The target is the ATP-dependent Clp protease adapter protein ClpS from Cyanobacteriota: MSVETLEKRSTNRKLAPRYRVLLHNDDYNSMEYVVQVLMQTVPSITQPQAVSIMMEAHTNGMALVITCAQEHAEFYCETLKNHGLTSTIEPEE

The starting nanobody, numbered sequentially along its chain: QVQLVESGGGLVQAGGSLRLSCAASGRTSGTRAMGWFRRAPGKEREFVATILLTWDYPFYTDSVKGRFTISRDHAKNTVSLQMNSLRPEDTAVYYCAAILELRYPSSPERYDYWGQGTRVTVSA

The two are predicted to dock like this:
Amino acid sequence: MSVETLEKRSTNRKLAPRYRVLLHNDDYNSMEYVVQVLMQTVPSITQPQAVSIMMEAHTNGMALVITCAQEHAEFYCETLKNHGLTSTIEPEE
Amino acid sequence: QVQLVESGGGLVQAGGSLRLSCAASGRTSGTRAMGWFRRAPGKEREFVATILLTWDYPFYTDSVKGRFTISRDHAKNTVSLQMNSLRPEDTAVYYCAAILELRYPSSPERYDYWGQGTRVTVSA
């Protein structure tokens, strides 16, 4: 078994924990701005999804943006906050 | 700068349907949402439905979800509320309203323009 094969198998045996990125209700920013920031921050989010996330945050107090690896979740959360939105992360489990 | 005129109210039996229309005129290009509020006798005005015009995204209060449908006609600058499966508790004066800045579209104090209202009566 090659060193590359062992390293690949060792990497595959370590499961990275997943984190939820949450958007919280925001009475300060316009809804167009919130939708724009969501789409710019998380490229996989389409416009209909961004509108739905924004509306869920307004109606329910918070909404799930995405679930992903911790490093990505921290990056998304910090980027949302740097644009003036209120965001947190929490472990999926 | 925006004038709103409602139509389509009337008397209908429970289980029936009505379609309200709101025609907007004047400087409508700045309008970001149009929606409907209602006031029952002796009660405060409550949110019914709005459509976020930027995205054609409808948003409803829970008690009307699945029964009411809000839509817009881009060519005529009108917003309509199709009200199906009407109940006596839907009896109210229905007001059309428009907002220039999308912030908290279920809150009446955020709406900049209002129509005169159209009465809907649902008999048992």

Every structure and effect reported here came from a computer prediction, and none was measured.

The first mutant combined two swaps in the binder's CDR2 loop, L52Y and Y57S. L52 had rested against the target's M55, and Y57 against its V51, S52 and M55. Set beside its parent, the starting design, the mutant was predicted to bind more weakly. It had no reliable modelled pose, and the cost could not be assigned to either swap. Both were dropped.

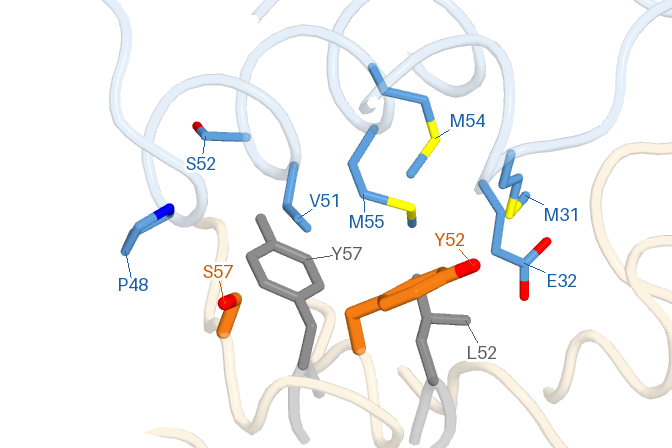
L52Y and Y57S, with old side chains in gray, new ones in orange, and target residues M31, E32, P48, V51, S52, M54 and M55 in blue. Here and below, any dashes link polar atoms that lie close in one sampled model; the text counts only contacts that most of the models share.

W55F changed a CDR2 tryptophan that touched the target's helical residues M31, E32, V35, Q47, V51 and M54. Benchmarked against the parent, it ranked lower for predicted binding. Its placement was too uncertain to read contacts from, but phenylalanine's smaller ring may cover less of this largely hydrophobic patch. W55 stayed.

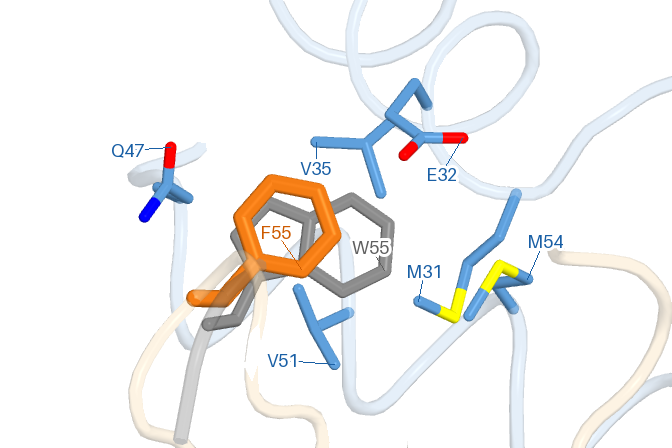
W55F beside target residues M31, E32, V35, Q47, V51 and M54.

In CDR3, R103I replaced an arginine that hydrogen-bonded to the backbone of the target's Y28. The predicted strength of binding grew. Isoleucine gave up that bond and settled against Y28 and S30 in the target's loop, suggesting that a close nonpolar fit was worth more here than a hydrogen bond from a long, charged side chain. This mutant became the parent.

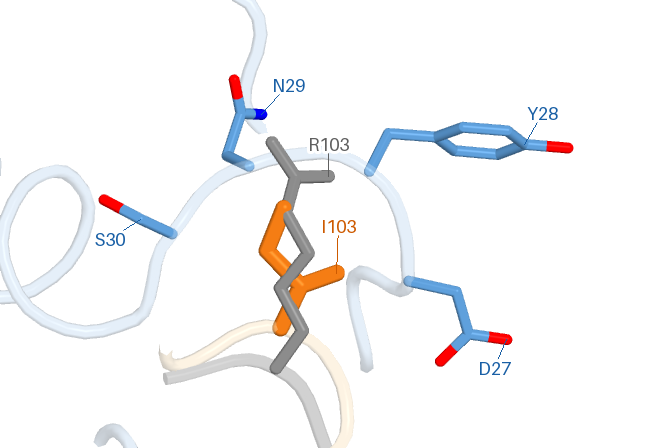
R103I with target residues D27, Y28, N29 and S30.

Y57M exchanged the CDR2 tyrosine, now lying against the target's V51 and M55, for a flexible methionine. Modelled affinity was sharply reduced. M57 touched the target's P48 and V51 but left M55. Elsewhere, the binder's R110 gained a salt bridge to target D27, while its L102 lost both a backbone hydrogen bond to target M31 and contact with E32. The ring may help seat the whole binder, and the parent kept it.

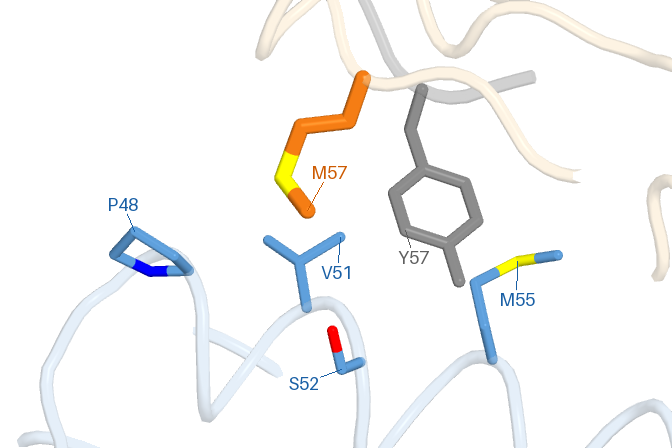
Y57M near target residues P48, V51, S52 and M55.

S106L put leucine in place of a CDR3 serine that hydrogen-bonded to the target's H58. The prediction put binding about on par with the parent. Leucine leaned on H58 instead, so the new packing may have offset the missing bond. The swap was not carried forward.

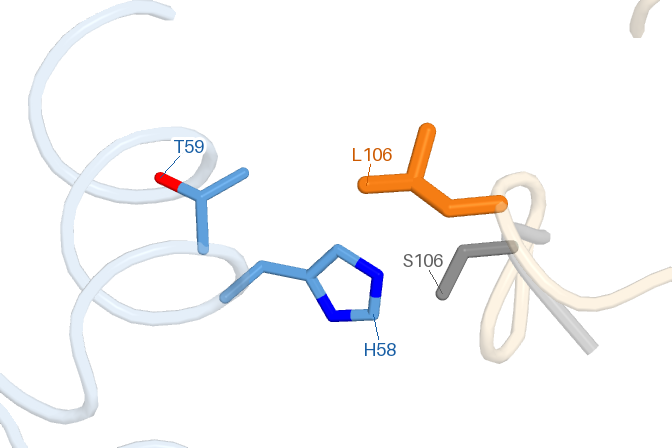
S106L next to target residues H58 and T59.

The next mutant paired F59S in CDR2 with S106T in CDR3. F59 had touched the target's M55, and S106 had its bond to H58. As a result of these swaps, a great deal of predicted affinity was lost. No dependable pose emerged. Removing an aromatic ring from a methionine surface is a plausible cause, though neither swap was tested alone. The parent stood.

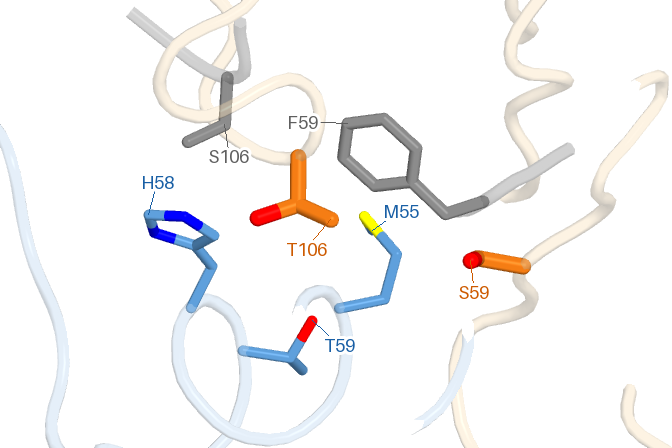
F59S and S106T with target residues M55, H58 and T59.

I103L moved a branch in the CDR3 side chain that sat against the target's Y28 and S30. Compared with the parent, this mutant was expected to bind far more weakly. Leucine only grazed the target's N29, and the binder's W55 lost contact with target M54. Since the two isomers are similarly hydrophobic, shape probably mattered against this loop. I103 was retained.

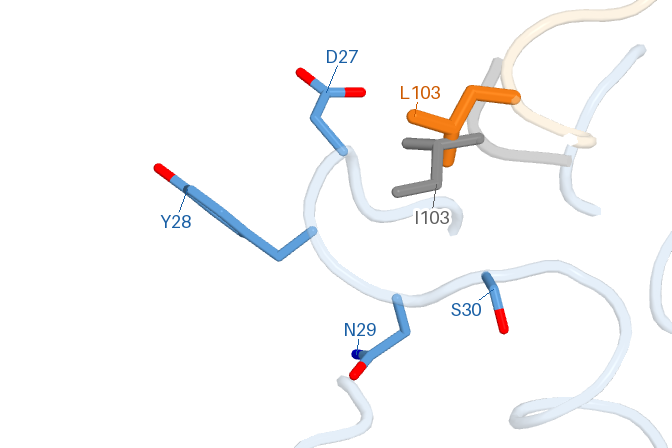
I103L beside target residues D27, Y28, N29 and S30.

L102I and S106N came together in CDR3. L102 had made a backbone-to-backbone hydrogen bond with the target's M31 and nestled against M31 and E32, while S106 bonded to H58. Against the parent, the pair ranked far lower for computed binding. The binder could not be placed with confidence. Isoleucine branches close to the main chain and might have disturbed the backbone bond, but S106N could also have contributed. Neither was kept.

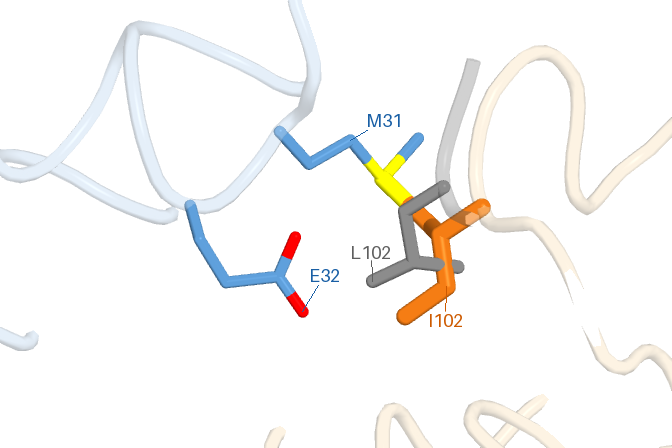
L102I with target residues M31 and E32.

S106R traded the binder's small serine, the hydrogen-bond partner of target H58, for a long, positive side chain. Predicted binding strength stayed about level. Arginine lay against H58 without the bond, and the binder's L52 picked up contact with target M31. As with leucine, packing seemed to compensate, suggesting room for larger residues here. The parent was unchanged.

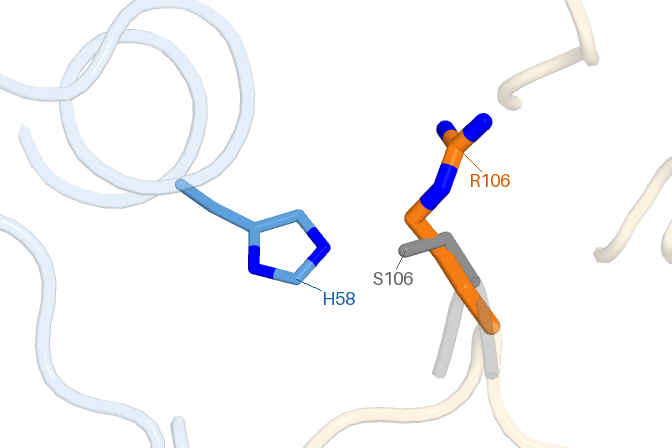
S106R next to the target's H58.

S106E placed a negative charge at that same CDR3 position, where serine bonded to the target's H58. Predicted affinity improved. Glutamate both hydrogen-bonded to H58 and packed against it. The binder's T54 also gained packing with target E32, while its L52 lost contact with target M55. Serine had offered only the bond, and leucine and arginine only the packing, so supplying both was the likely advantage. This became the new parent.

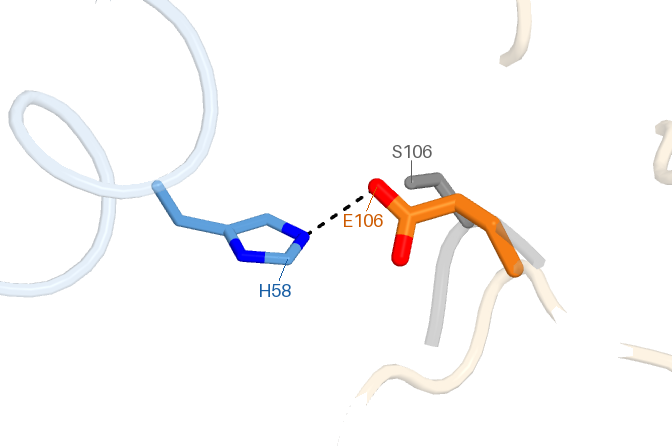
S106E next to the target's H58.

Another mutant joined M34I in CDR1 with Y104G in CDR3. M34 had no consistent contact with the target, whereas Y104 touched its D27 and H58. The model called this binder likely tighter than the parent. Neither new residue made steady target contact, although the binder's I103 gained contact with target N29. The contacts do not really explain the gain: glycine may have let CDR3 settle differently, or I34 may have acted from within the nanobody. Both swaps passed into the parent.

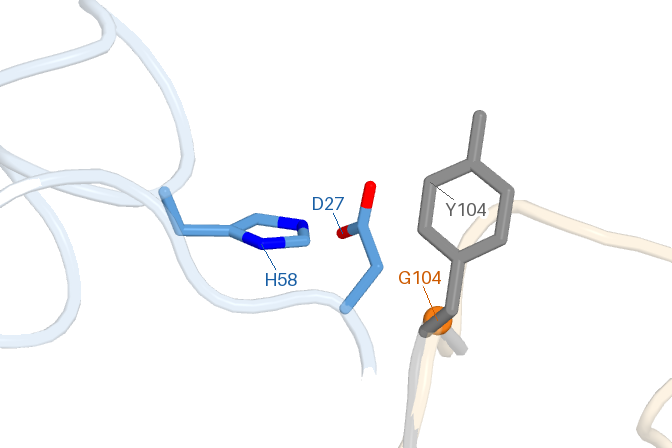
Y104G with target residues D27 and H58.

W55R and F59Q made two CDR2 aromatics polar. W55 had covered the target's M31, E32, V35, Q47, V51 and M54, and F59 now reached its M55, H58 and T59. With these swaps, computed affinity fell steeply. There was no trustworthy pose, and their separate effects are unknown, but arginine and glutamine were probably poor substitutes for rings on a surface rich in methionine and valine. Both were discarded.

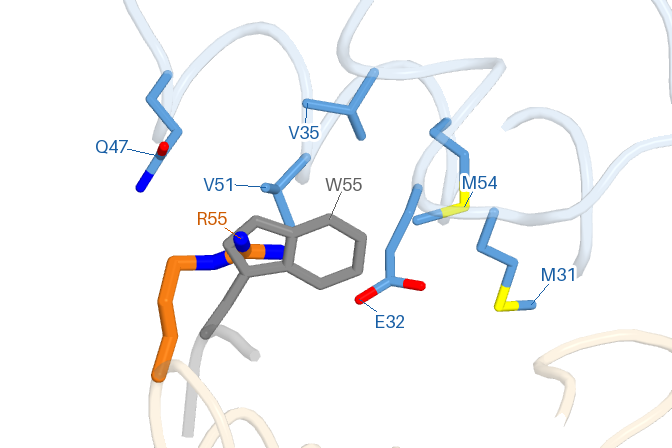
W55R, laid onto the earlier design's pose, with target residues M31, E32, V35, Q47, V51 and M54.

Y57F and L102V trimmed one side chain each in CDR2 and CDR3. Y57 had touched the target's V51 and M55, while L102 touched M31 and E32 and bonded to the M31 backbone. Relative to the parent, the mutant was predicted to bind more weakly. F57 kept both neighbors, and V102 kept its bond and packing with M31 but no longer reached E32. The binder's L52 and E101 gained contacts with target M31 and S30, respectively. Valine's shorter reach is a possible cause, though the missing tyrosine hydroxyl cannot be excluded. The pair was dropped.

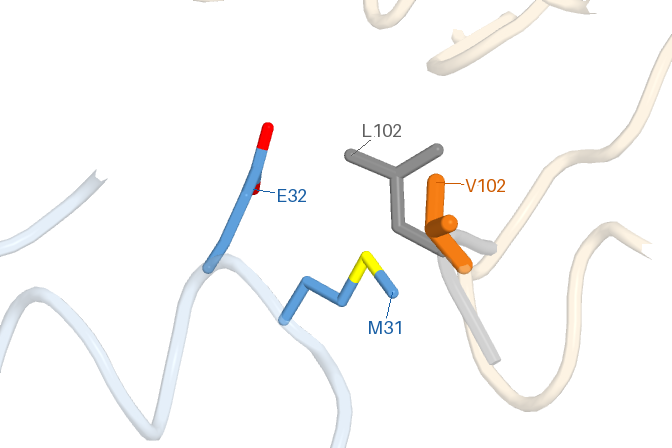
L102V beside target residues M31 and E32.

L102R, on its own, replaced that same CDR3 leucine on the target's M31 and E32. Benchmarked against the parent, it ranked far lower for predicted binding. The model settled on no convincing arrangement. Even with the acidic E32 nearby, a long, charged side chain probably fitted badly where the two backbones met. L102 remained.

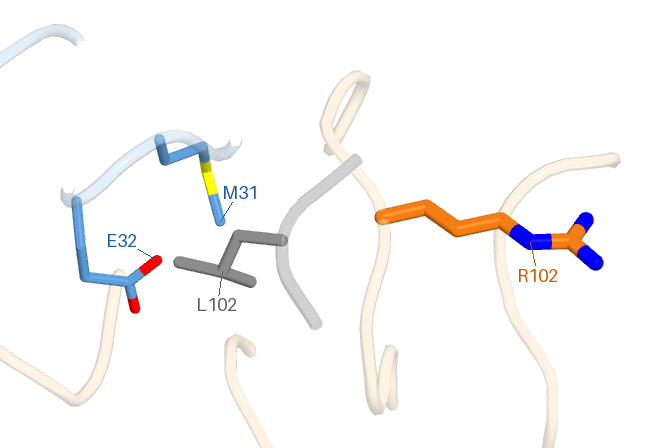
L102R with target residues M31 and E32.

Back in CDR2, L52W enlarged a leucine that by now only brushed the target's M31 and M55. Expected binding strength shrank greatly. The new tryptophan reached the target's M31, V51 and M54, but the binder's W55 lost M31 and M54, and its T54 stopped packing against target E32. The added bulk apparently competed for surface that W55 already occupied. The parent kept L52.

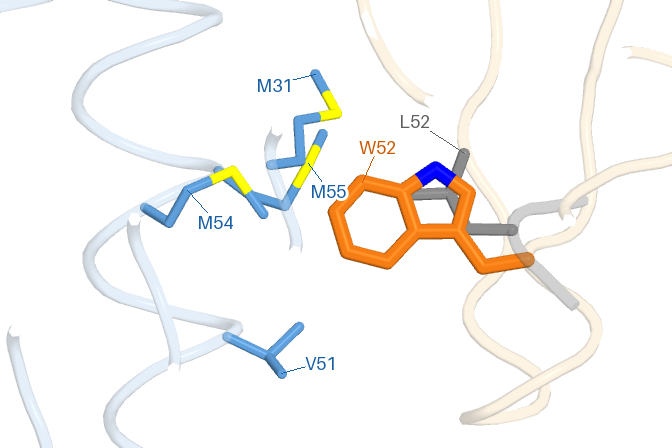
L52W among target residues M31, V51, M54 and M55.

I103M substituted an unbranched methionine for the CDR3 isoleucine, which now lay against the target's N29 and S30. Modelled affinity was essentially unchanged. Methionine touched both of those residues and Y28, while the binder's F59 lost contact with target H58. Its flexibility may have let it follow the loop in a way leucine could not. The swap was not adopted.

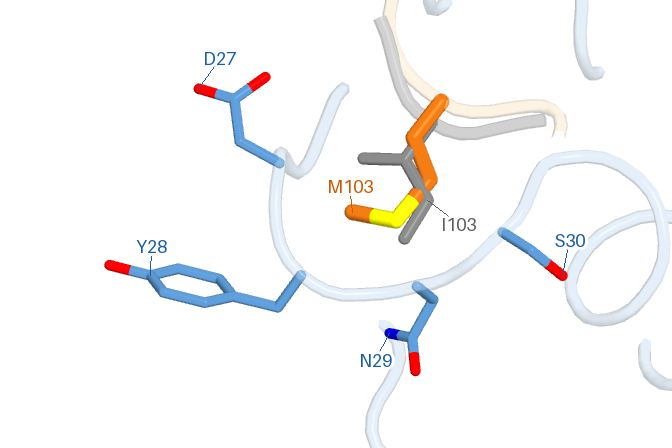
I103M beside target residues D27, Y28, N29 and S30.

The best design overall carried M34I, R103I, Y104G and S106E. It ranked far above the start for predicted binding, with a confidently modelled interface.

Its sequence: QVQLVESGGGLVQAGGSLRLSCAASGRTSGTRAIGWFRRAPGKEREFVATILLTWDYPFYTDSVKGRFTISRDHAKNTVSLQMNSLRPEDTAVYYCAAILELIGPESPERYDYWGQGTRVTVSA

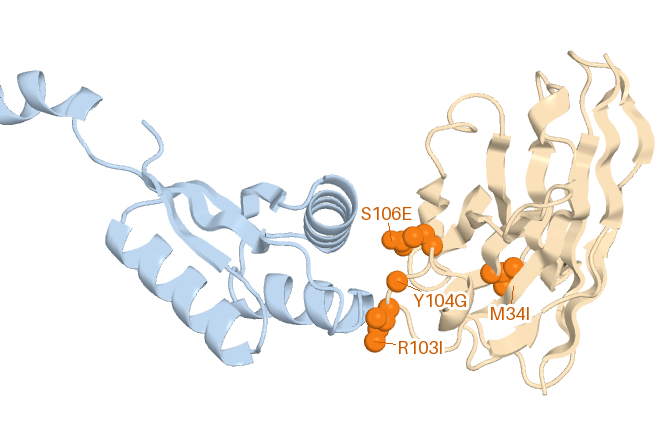
The whole final complex, with the target in pale blue, the binder in pale orange, and side chains that differ from the start as orange spheres.

For this face of ClpS, the predictions favored aromatic CDR2 side chains laid over the target's methionine-rich helices. The binder's W55 spanned the patch around target M31, V35, V51 and M54, and even phenylalanine fell short there. Y57 covered target V51 and M55, and F59 covered M55, H58 and T59, although F59 was only ever changed alongside another residue. Nearby, the binder's R32 and T54 held the target's E32 with a salt bridge and a hydrogen bond, though neither was varied.

In CDR3, the predictions favored leucine at 102, with its backbone bonded to the target's M31, which the binder's P105 also touched. Position 103 suited a nonpolar side chain able to lie along the target's loop, either isoleucine or methionine. Position 106 tolerated several residues but did best with glutamate, which both bonded to and packed against target H58. The binder's ring at 104 was dispensable, at least alongside M34I. The changes to avoid were shrinking the CDR2 aromatics or making them polar, crowding W55 with a large residue at 52, and putting arginine at 102 or leucine at 103.